# Redesigning a helical minibinder against a Panacea domain protein, mutation by mutation

The target is the antitoxin SocA-like Panacea domain-containing protein from Williamsoniiplasma, or possibly one domain of it. The binder is a minibinder of 81 residues. All structures and binding effects described here are computed predictions, and no experiment stands behind them.

Target sequence: MNVEYIKNIISEREEFNSFFELETHDIEKLWFAINQFFIMAKENNFTVYKTHLLKFISILELEYVKEAGNFFTGQKLIKMENGPVPSKFDDFLKEIIKCNKNCNTFPFNVKMVGITEPKAIVEWNNNFETFDIFTSKFQLEIIKASVEIIFEEKTVLNLSNYTHKYKSWITAKMNKEINLFDEIIDEERKKEMEMIYG

Starting design: SGEEQLLQLLVFIYLMLPKSLKEEFVEMILDFFQKMDKASPEERKKVMEEFLEELRKFFKKHGEKKGDWYISLVKGAMKNI

Modelled complex:
Amino acid sequence: MNVEYIKNIISEREEFNSFFELETHDIEKLWFAINQFFIMAKENNFTVYKTHLLKFISILELEYVKEAGNFFTGQKLIKMENGPVPSKFDDFLKEIIKCNKNCNTFPFNVKMVGITEPKAIVEWNNNFETFDIFTSKFQLEIIKASVEIIFEEKTVLNLSNYTHKYKSWITAKMNKEINLFDEIIDEERKKEMEMIYG
Amino acid sequence: SGEEQLLQLLVFIYLMLPKSLKEEFVEMILDFFQKMDKASPEERKKVMEEFLEELRKFFKKHGEKKGDWYISLVKGAMKNI
Repeated sequence: MNVEYIKNIISEREEFNSFFELETHDIEKLWFAINQFFIMAKENNFTVYKTHLLKFISILELEYVKEAGNFFTGQKLIKMENGPVPSKFDDFLKEIIKCNKNCNTFPFNVKMVGITEPKAIVEWNNNFETFDIFTSKFQLEIIKASVEIIFEEKTVLNLSNYTHKYKSWITAKMNKEINLFDEIIDEERKKEMEMIYG
Repeated sequence: SGEEQLLQLLVFIYLMLPKSLKEEFVEMILDFFQKMDKASPEERKKVMEEFLEELRKFFKKHGEKKGDWYISLVKGAMKNI
């Protein structure tokens, strides 16, 4: 294992933190959650398209706020016509799809399928390790519940309709950041969270 | 591979370390894998054991609270090598 390979892996993992604008514990927690999604998808013979992955991330963030009154990672979600989009993660996947270089350290392999309407199948890169150290049992249950929503809704249309029901999506302006605090029902808790993170 | 998994774990530990310790830890990672590349199959276990001792000294020297836990993780990953 040569020095340049090792330095490239270190550099790429550090770049993830800078790119996503998340602290290390948050981005590592996100990688673990996404890995759990792919593990469960494989166990259930569920083909993960790019849109499934983006919807999973959005639903996880929103479901966690609803259940816990706190953020899973608190990453930016943008109101789009088909539901909330994790904008930094969407940009990251676009870079993988365009792949100007062979990046063995990317967490995903992306395969374009179809002729008339190409779709991006996303597969986990088994060489990308994740760690559960920042994920509580409660968080793991919400991760699993969020995965089950993806499996139950199945289609992009159903998932879009599902995500249109979130208060934070409804109240946001199109193409602007949604306010995750809007998922908090208790006004006292919402004000506390806005003071802490706001 | 087992070495790839160990590298990913060491990079994870690197990311968790205070900024002031990161350069020293990278040098330890590089030195370890260079020694593993030069080691015969019979020597690899000794190289790994020496690296664990270096890690323990590093974490103790710098007062890293999670040091024992990181060492336990590294030991676990080394079983796959």

The starting design sits on the target mainly through helix 1, with support from helix 2 and a smaller contribution from helix 4. It covers three parts of the target: the N-terminal stretch from M1 to E14, the helical residues T24 and E28, and the loops around N127 to F134.

Along helix 1, binder L7 and V11 pack against target residues such as I6, I9 and I10. Binder L9 rests on target F131, and F12 fills in among E28, F131, I133 and F134. Polar contacts frame this greasy core: binder E4 hydrogen-bonds to target Y5, Q5 to E129, Q8 to R13, and Y14 to E14. From helix 2, V26, L30 and F33 pack on the N-terminal stretch, K22 forms a salt bridge with target E14, and D37 hydrogen-bonds to the backbone of M1. W69 on helix 4 reaches I133.

In each problem below, one variant is compared with the parent, the best design so far. At first the parent is the starting design.

## Y to I at position 14

Y14 lies on helix 1, where it packs on target I10 and E14 and also hydrogen-bonds to E14. The mutation puts isoleucine there. What does it do to how well the binder recognises the target?

Recognition is predicted to suffer, by a plain margin, and the parent stays. I14 still packs on I10 but loses E14 altogether. A likely reason is that isoleucine has no polar group with which to hydrogen-bond to the glutamate.

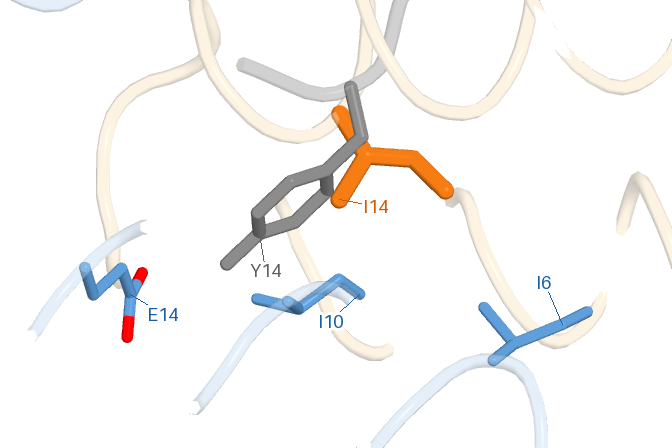
Y to I at position 14, with the old side chain in gray, the new one in orange and target residues I6, I10 and E14 in blue. Each close-up shows one of several predicted models, with close polar atoms joined by dashes; the text goes by what most predictions agree on, which may be fewer bonds.

## W to L at position 69

W69, on helix 4, packs on target I133 at the edge of the interface. Here leucine takes its place. In terms of predicted binding, is this variant an improvement or a regression over the parent?

Neither; it is expected to perform on par, and the parent is kept. L69 makes no lasting contact with the target, so the packing of W69 on I133 probably contributes little by itself.

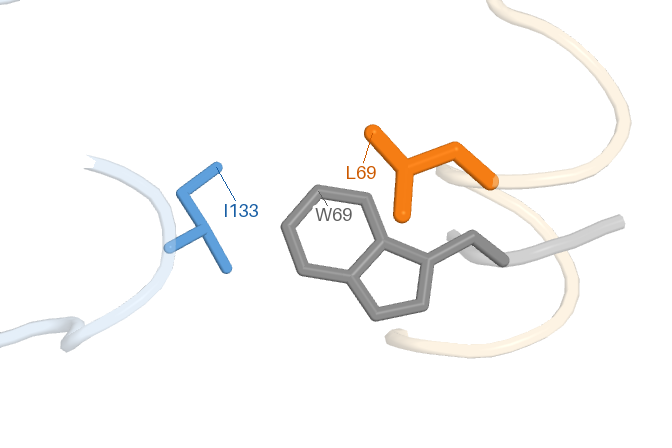
W to L at position 69, with target residue I133.

## M to H at position 16

M16 sits near the end of helix 1 and packs on target T24 and F134. The mutation swaps this flexible, greasy side chain for histidine, which is aromatic and polar. Is the result a worse binder than the parent?

No, it is predicted to bind better, and it becomes the new parent. H16 keeps T24 and F134 and adds E28. Nearby, the side chain of Q8 gives up its hydrogen bond to R13 and now bonds to the backbone of N127 and E129. Histidine may suit this mixed patch because it can face an aromatic ring and polar groups at once.

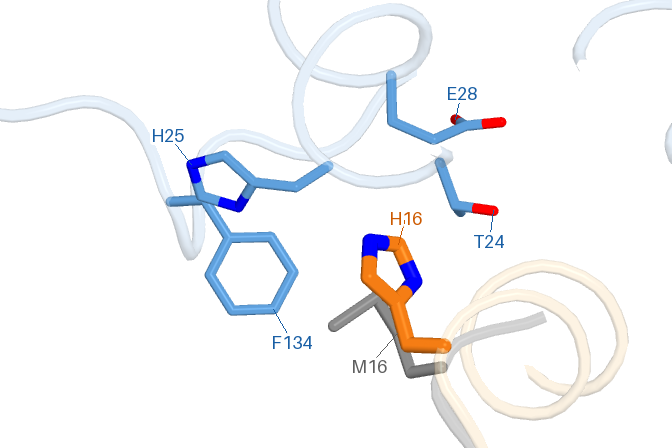
M to H at position 16, with target residues T24, H25, E28 and F134.

## E to A at position 4, Q to I at position 8, K to F at position 66

Three mutations arrive together. E4 packs on and hydrogen-bonds to target Y5. Q8 packs on E129 and hydrogen-bonds to the backbone of N127 and E129. K66, in a loop, packs on F134. Will the target be bound less tightly after all three are changed?

Yes, much less tightly, according to the prediction, so the parent holds its place. A4 touches E129 instead of Y5, I8 packs on F131, and F66 finds no stable partner. L9 also loses F131. The lost hydrogen bonds probably matter, since neither alanine nor isoleucine can replace them through its side chain, but the three effects can't be separated.

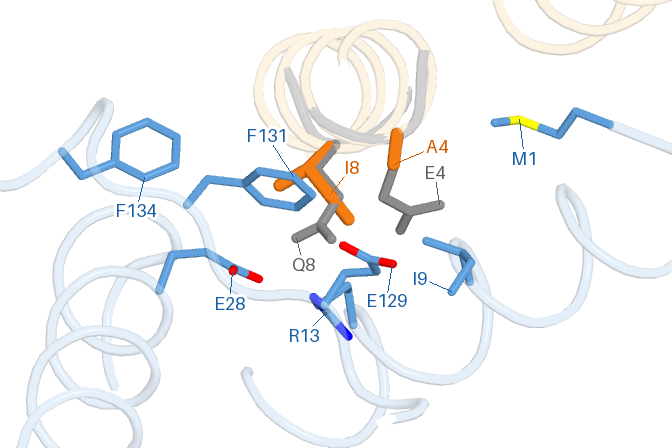
Q to I at position 8 and E to A at position 4, with the old binder laid onto the new pose and target residues M1, I9, R13, E28, E129, F131 and F134.

## L to Y at position 9, L to Q at position 30, D to Y at position 37

L9 packs on target F131 from helix 1. On helix 2, L30 packs on V3 and I6, while D37 hydrogen-bonds to the backbone of M1. How does changing all three affect recognition of the target?

Recognition is predicted to suffer badly, and the parent is unchanged. The model gives no reliable placement for this variant, so its new contacts can't be read. One plausible factor is Q30, which would set a polar side chain against the greasy V3 and I6, but nothing here isolates it.

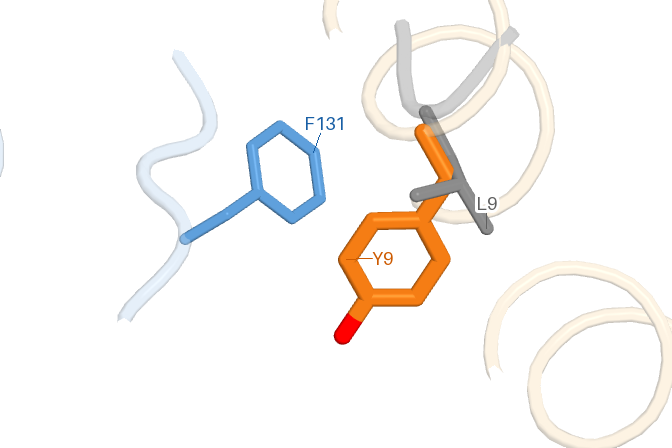
L to Y at position 9, with the variant laid onto the earlier design's pose and target residue F131.

## K to L at position 22, V to N at position 26, D to P at position 37

All three positions are on helix 2. K22 forms a salt bridge with target E14, V26 packs on I10, and D37 hydrogen-bonds to the backbone of M1. Is the triple variant an improvement or a regression in predicted binding?

A regression, and a large one; the parent remains. Again the predicted complex is too uncertain to yield contacts. Leucine cannot form a salt bridge, and proline tends to disturb helices, so either could contribute, as could the polar N26.

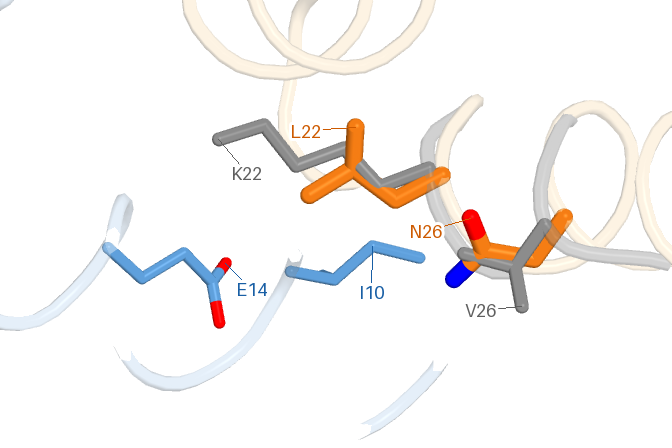
V to N at position 26 and K to L at position 22, with the variant laid onto the earlier design's pose and target residues I10 and E14.

## L to A at position 9

This variant changes L9 alone, trimming the side chain that packs on target F131 down to a single methyl group. Is it a worse binder than the parent?

Yes, it is predicted to bind far worse, and the parent is retained. With no dependable pose, the new contacts are unknown. Because nothing else changes, the loss belongs to this position. Alanine is probably too small to fill the space leucine occupies against F131.

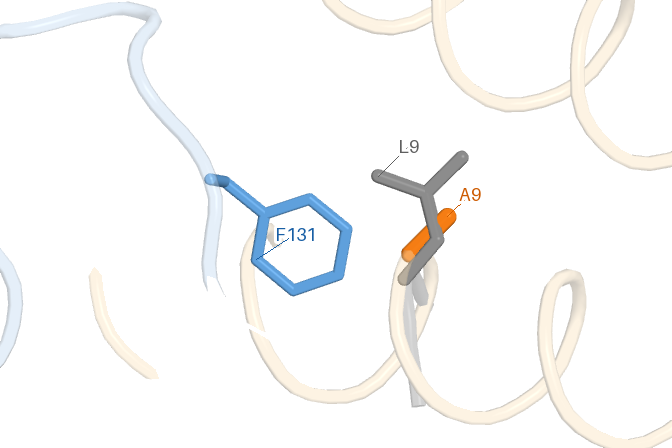
L to A at position 9, with the variant laid onto the earlier design's pose and target residue F131.

## L to D at position 9, L to S at position 15, W to I at position 69

L9 packs on target F131, L15 on R13 and E14, and W69 on I133. The mutations bring in a negative charge, a small polar side chain and a smaller greasy one. Will the target be bound less tightly?

Yes, far less tightly by the model's estimate, and the parent carries on. The variant has no pose worth interpreting. An aspartate facing F131 is a likely contributor, since a charge gains little beside an aromatic ring, though the other two changes can't be excluded.

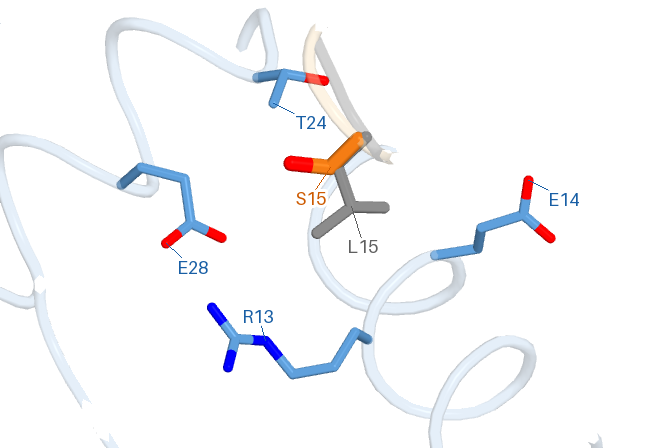
L to S at position 15, with the variant laid onto the earlier design's pose and target residues R13, E14, T24 and E28.

## E to N at position 3, V to S at position 11, K to R at position 66

E3 does little more than graze target M1. V11 sits in the middle of helix 1 and packs on I9, I10 and R13. K66 packs on F134 from its loop. What do the three mutations do to recognition?

Recognition is predicted to drop sharply, so the parent stands. The contacts cannot be trusted here either. V11 to S seems the most suspect change, because it places a small polar side chain against two isoleucines, but this variant doesn't test it alone.

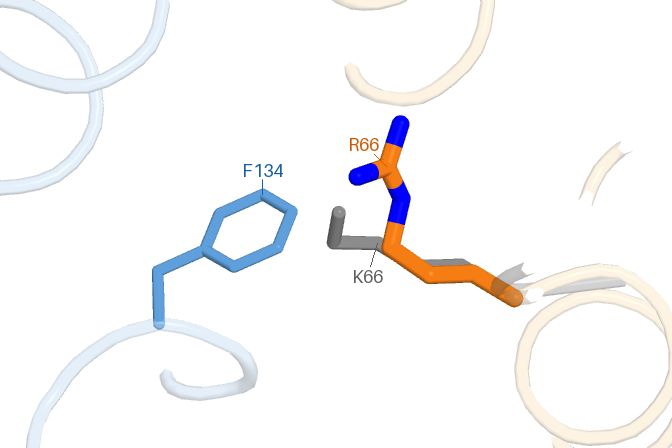
K to R at position 66, with the variant laid onto the earlier design's pose and target residue F134.

## Q to L at position 8, L to F at position 30, F to W at position 33

Q8 packs on target E129 and hydrogen-bonds to the backbone of N127 and E129. On helix 2, L30 packs on V3 and I6, and F33 on M1 and I6. Does this variant count as an improvement or a regression?

A regression, again predicted to be large, and the parent keeps its role. No clear pose emerges. Leucine at position 8 cannot make the hydrogen bonds of Q8, and the two bulkier aromatics may crowd helix 2, but the blame can't be divided among them.

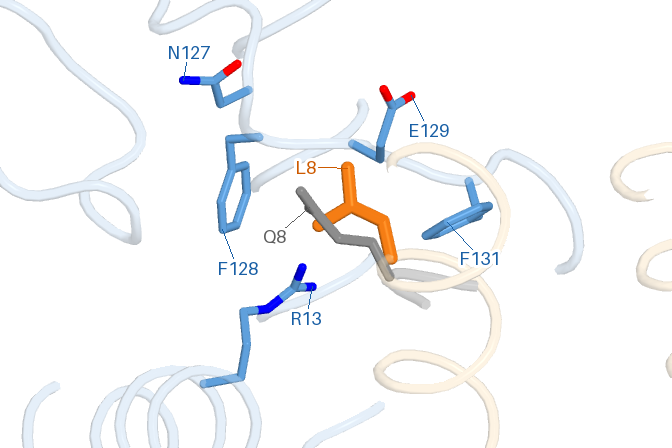
Q to L at position 8, with the variant laid onto the earlier design's pose and target residues R13, N127, F128, E129 and F131.

## Y to W at position 14, H to L at position 16, V to L at position 26

Y14 packs on target I10 and E14 and hydrogen-bonds to E14. H16 packs on T24, E28 and F134, and V26 packs on I10. Is the variant a worse binder than the parent?

Yes, it is expected to bind far worse, and the parent is not replaced. This time the contacts are readable. W14 still packs on I10 and E14 but without the hydrogen bond, L16 keeps only F134, and L26 scarcely reaches I10. Q8 also exchanges its bond to the backbone of E129 for one to R13. The loss of polar contacts may explain part of the drop.

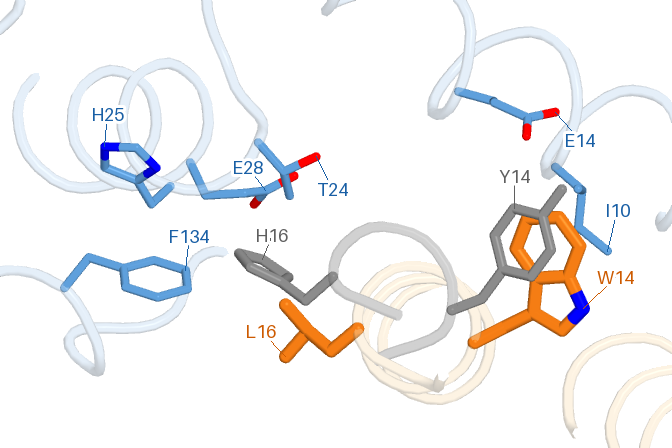
H to L at position 16 and Y to W at position 14, with target residues I10, E14, T24, H25, E28 and F134.

## Q to T at position 8, V to T at position 26, Q to N at position 34

Q8 packs on target E129 and bonds to the backbone of N127 and E129. V26 packs on I10, and Q34 on V3. All three receive smaller or more polar side chains. Will the target be held less tightly?

Yes, much less tightly in the prediction, and the parent is kept. T8 packs on E129 and F131 without the hydrogen bonds, T26 hardly meets I10, and N34 has no steady contact. E4 also loses Y5. Shorter side chains probably fall short of these partners, though the share of each is unknown.

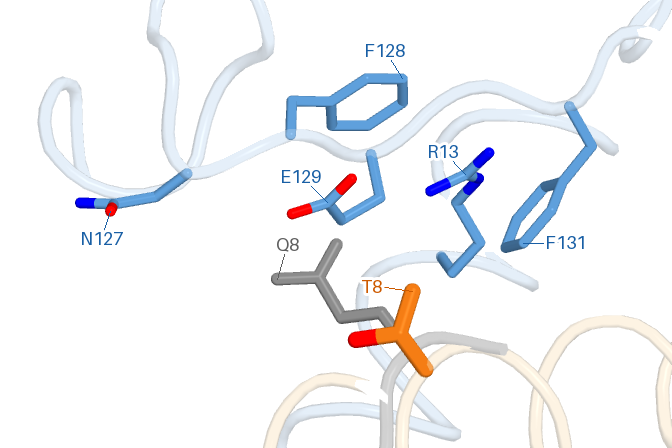
Q to T at position 8, with target residues R13, N127, F128, E129 and F131.

## L to H at position 9, L to D at position 15, L to R at position 30

Three leucines are replaced by polar or charged residues. L9 packs on target F131, L15 on R13 and E14, and L30 on V3 and I6. How well does the variant recognise the target?

Recognition is predicted to be far poorer, leaving the parent in place. The model cannot settle on a pose. Arginine beside V3 and I6 would put charge against a greasy surface, and D15 would bring a negative charge near E14; both are plausible costs, neither shown separately.

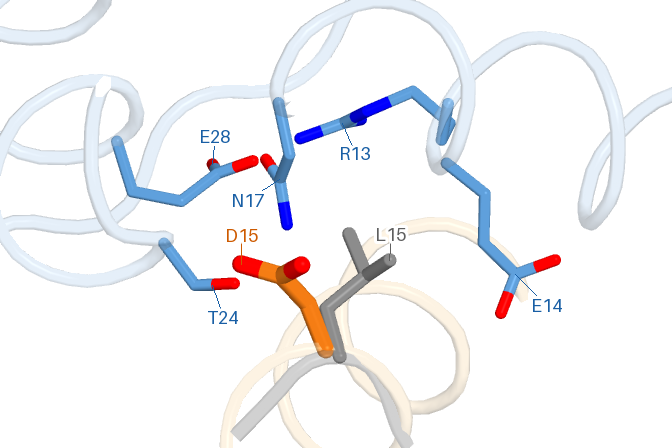
L to D at position 15, with the variant laid onto the earlier design's pose and target residues R13, E14, N17, T24 and E28.

## P to K at position 41, K to N at position 66, W to E at position 69

P41, on helix 3, has no steady contact with the target. K66 packs on F134, and W69 on I133. Is the variant better or worse than the parent in predicted binding?

An improvement, and it becomes the new parent. N66 still packs on F134 and E69 on I133, while K41 remains away from the target. L7 regains I9, and L73 now packs on I133. These added greasy contacts may help, but they don't show which mutation matters.

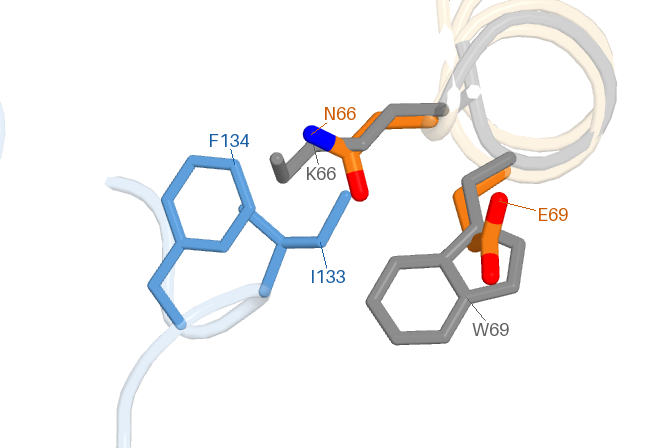
W to E at position 69 and K to N at position 66, with target residues I133 and F134.

## Q to Y at position 5, Y to K at position 14, H to S at position 16

In the current parent, Q5 packs on target E129. Y14 packs on I10 and E14 and hydrogen-bonds to E14. H16 packs on T24, H25, E28 and F134. Does changing all three make a worse binder?

No, it is predicted to bind about the same, and the parent stays. The binder's new Y5 packs on E129 and F131, K14 packs on I10 and forms a salt bridge with E14, and S16 keeps only F134. The gains at 5 and 14 may offset the loss at 16.

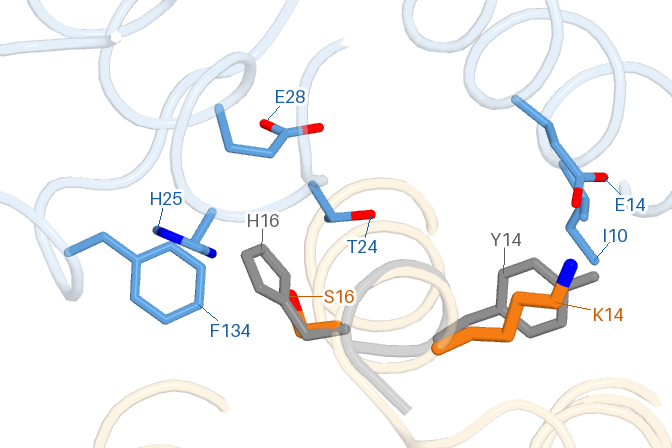
H to S at position 16 and Y to K at position 14, with target residues I10, E14, T24, H25, E28 and F134.

## E to L at position 4, L to I at position 30, N to G at position 80

E4 packs on and hydrogen-bonds to target Y5. L30 packs on V3 and I6. N80, near the end of helix 4, has no steady contact. Will the target be bound less tightly?

No, more tightly, the prediction says, and this variant becomes the parent. L4 gives up the hydrogen bond but packs on Y5, I9 and T105. I30 keeps both partners of L30, and G80 touches nothing. The wider greasy contact of L4 is a reasonable explanation, though the mutations were not separated.

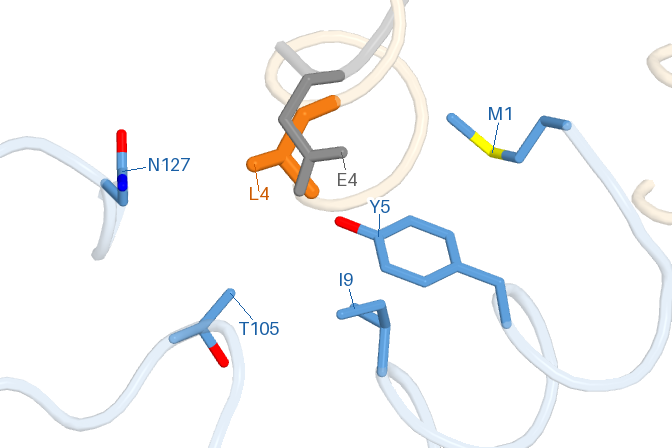
E to L at position 4, with target residues M1, Y5, I9, T105 and N127.

## H to M at position 16

H16 packs on target T24, E28 and F134. This single mutation returns methionine to the position, now in a changed background. What happens to recognition?

Recognition is predicted to suffer plainly, and the parent remains the best design. M16 holds T24 and F134 but loses E28, L4 loses I9, and Y70 loses F134. The less polar methionine may be a poorer match for E28, in line with the earlier exchange at this position.

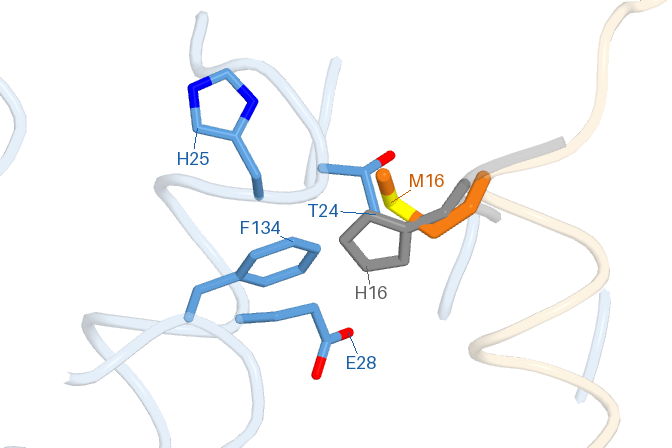
H to M at position 16, with target residues T24, H25, E28 and F134.

## The final design

The best design overall is the parent that came through the last comparison. It carries L4, H16, I30, K41, N66, E69 and G80, and it is predicted to bind far better than the starting design.

Final design: SGELQLLQLLVFIYLHLPKSLKEEFVEMIIDFFQKMDKASKEERKKVMEEFLEELRKFFKKHGEKNGDEYISLVKGAMKGI

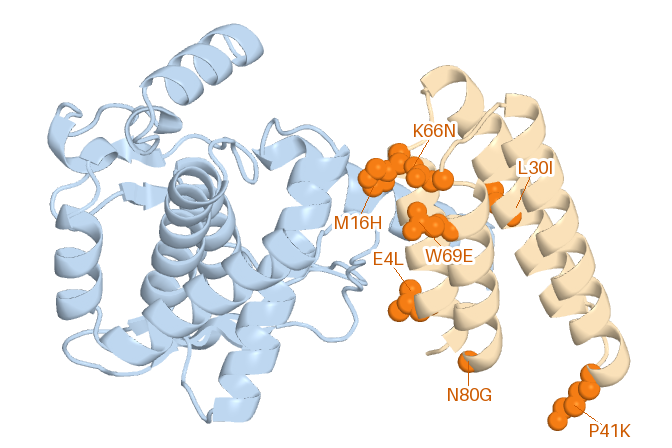
The whole final complex, with the target in pale blue, the binder in pale orange and the side chains that differ from the start as orange spheres.

## What this target wants from a binder

The predictions favor a helix 1 with a greasy face and polar contacts around it. The clearest demand is at position 9: leucine against target F131. Alanine alone is predicted to be very costly there, and variants with tyrosine, aspartate or histidine also fall far behind, though in company with other changes.

Position 16 favors histidine over methionine in both single exchanges, facing T24, E28 and F134. It is not an absolute need, since serine is tolerated alongside changes at 5 and 14. Position 14 favors a side chain that packs on I10 and also makes a polar contact with E14. Tyrosine does this, and lysine appears able to in combination, while isoleucine alone is a predicted loss.

Other lessons are less certain because the edits came together. Leucine at 4 looks favorable beside Y5, I9 and T105. Glutamine at 8 is worth keeping for its bonds to the backbone of N127 and E129, as isoleucine, leucine and threonine all appear in much weaker variants. On helix 2, position 30 seems to want leucine or isoleucine against V3 and I6, and valine at 26 is the safest choice against I10. Position 69 is permissive: leucine matches tryptophan, and glutamate is found in an improved variant.

What to avoid, then, is shrinking L9, placing polar or charged groups against the greasy N-terminal stretch, and giving up the polar partners of E14 and the 127 to 129 loop without a replacement.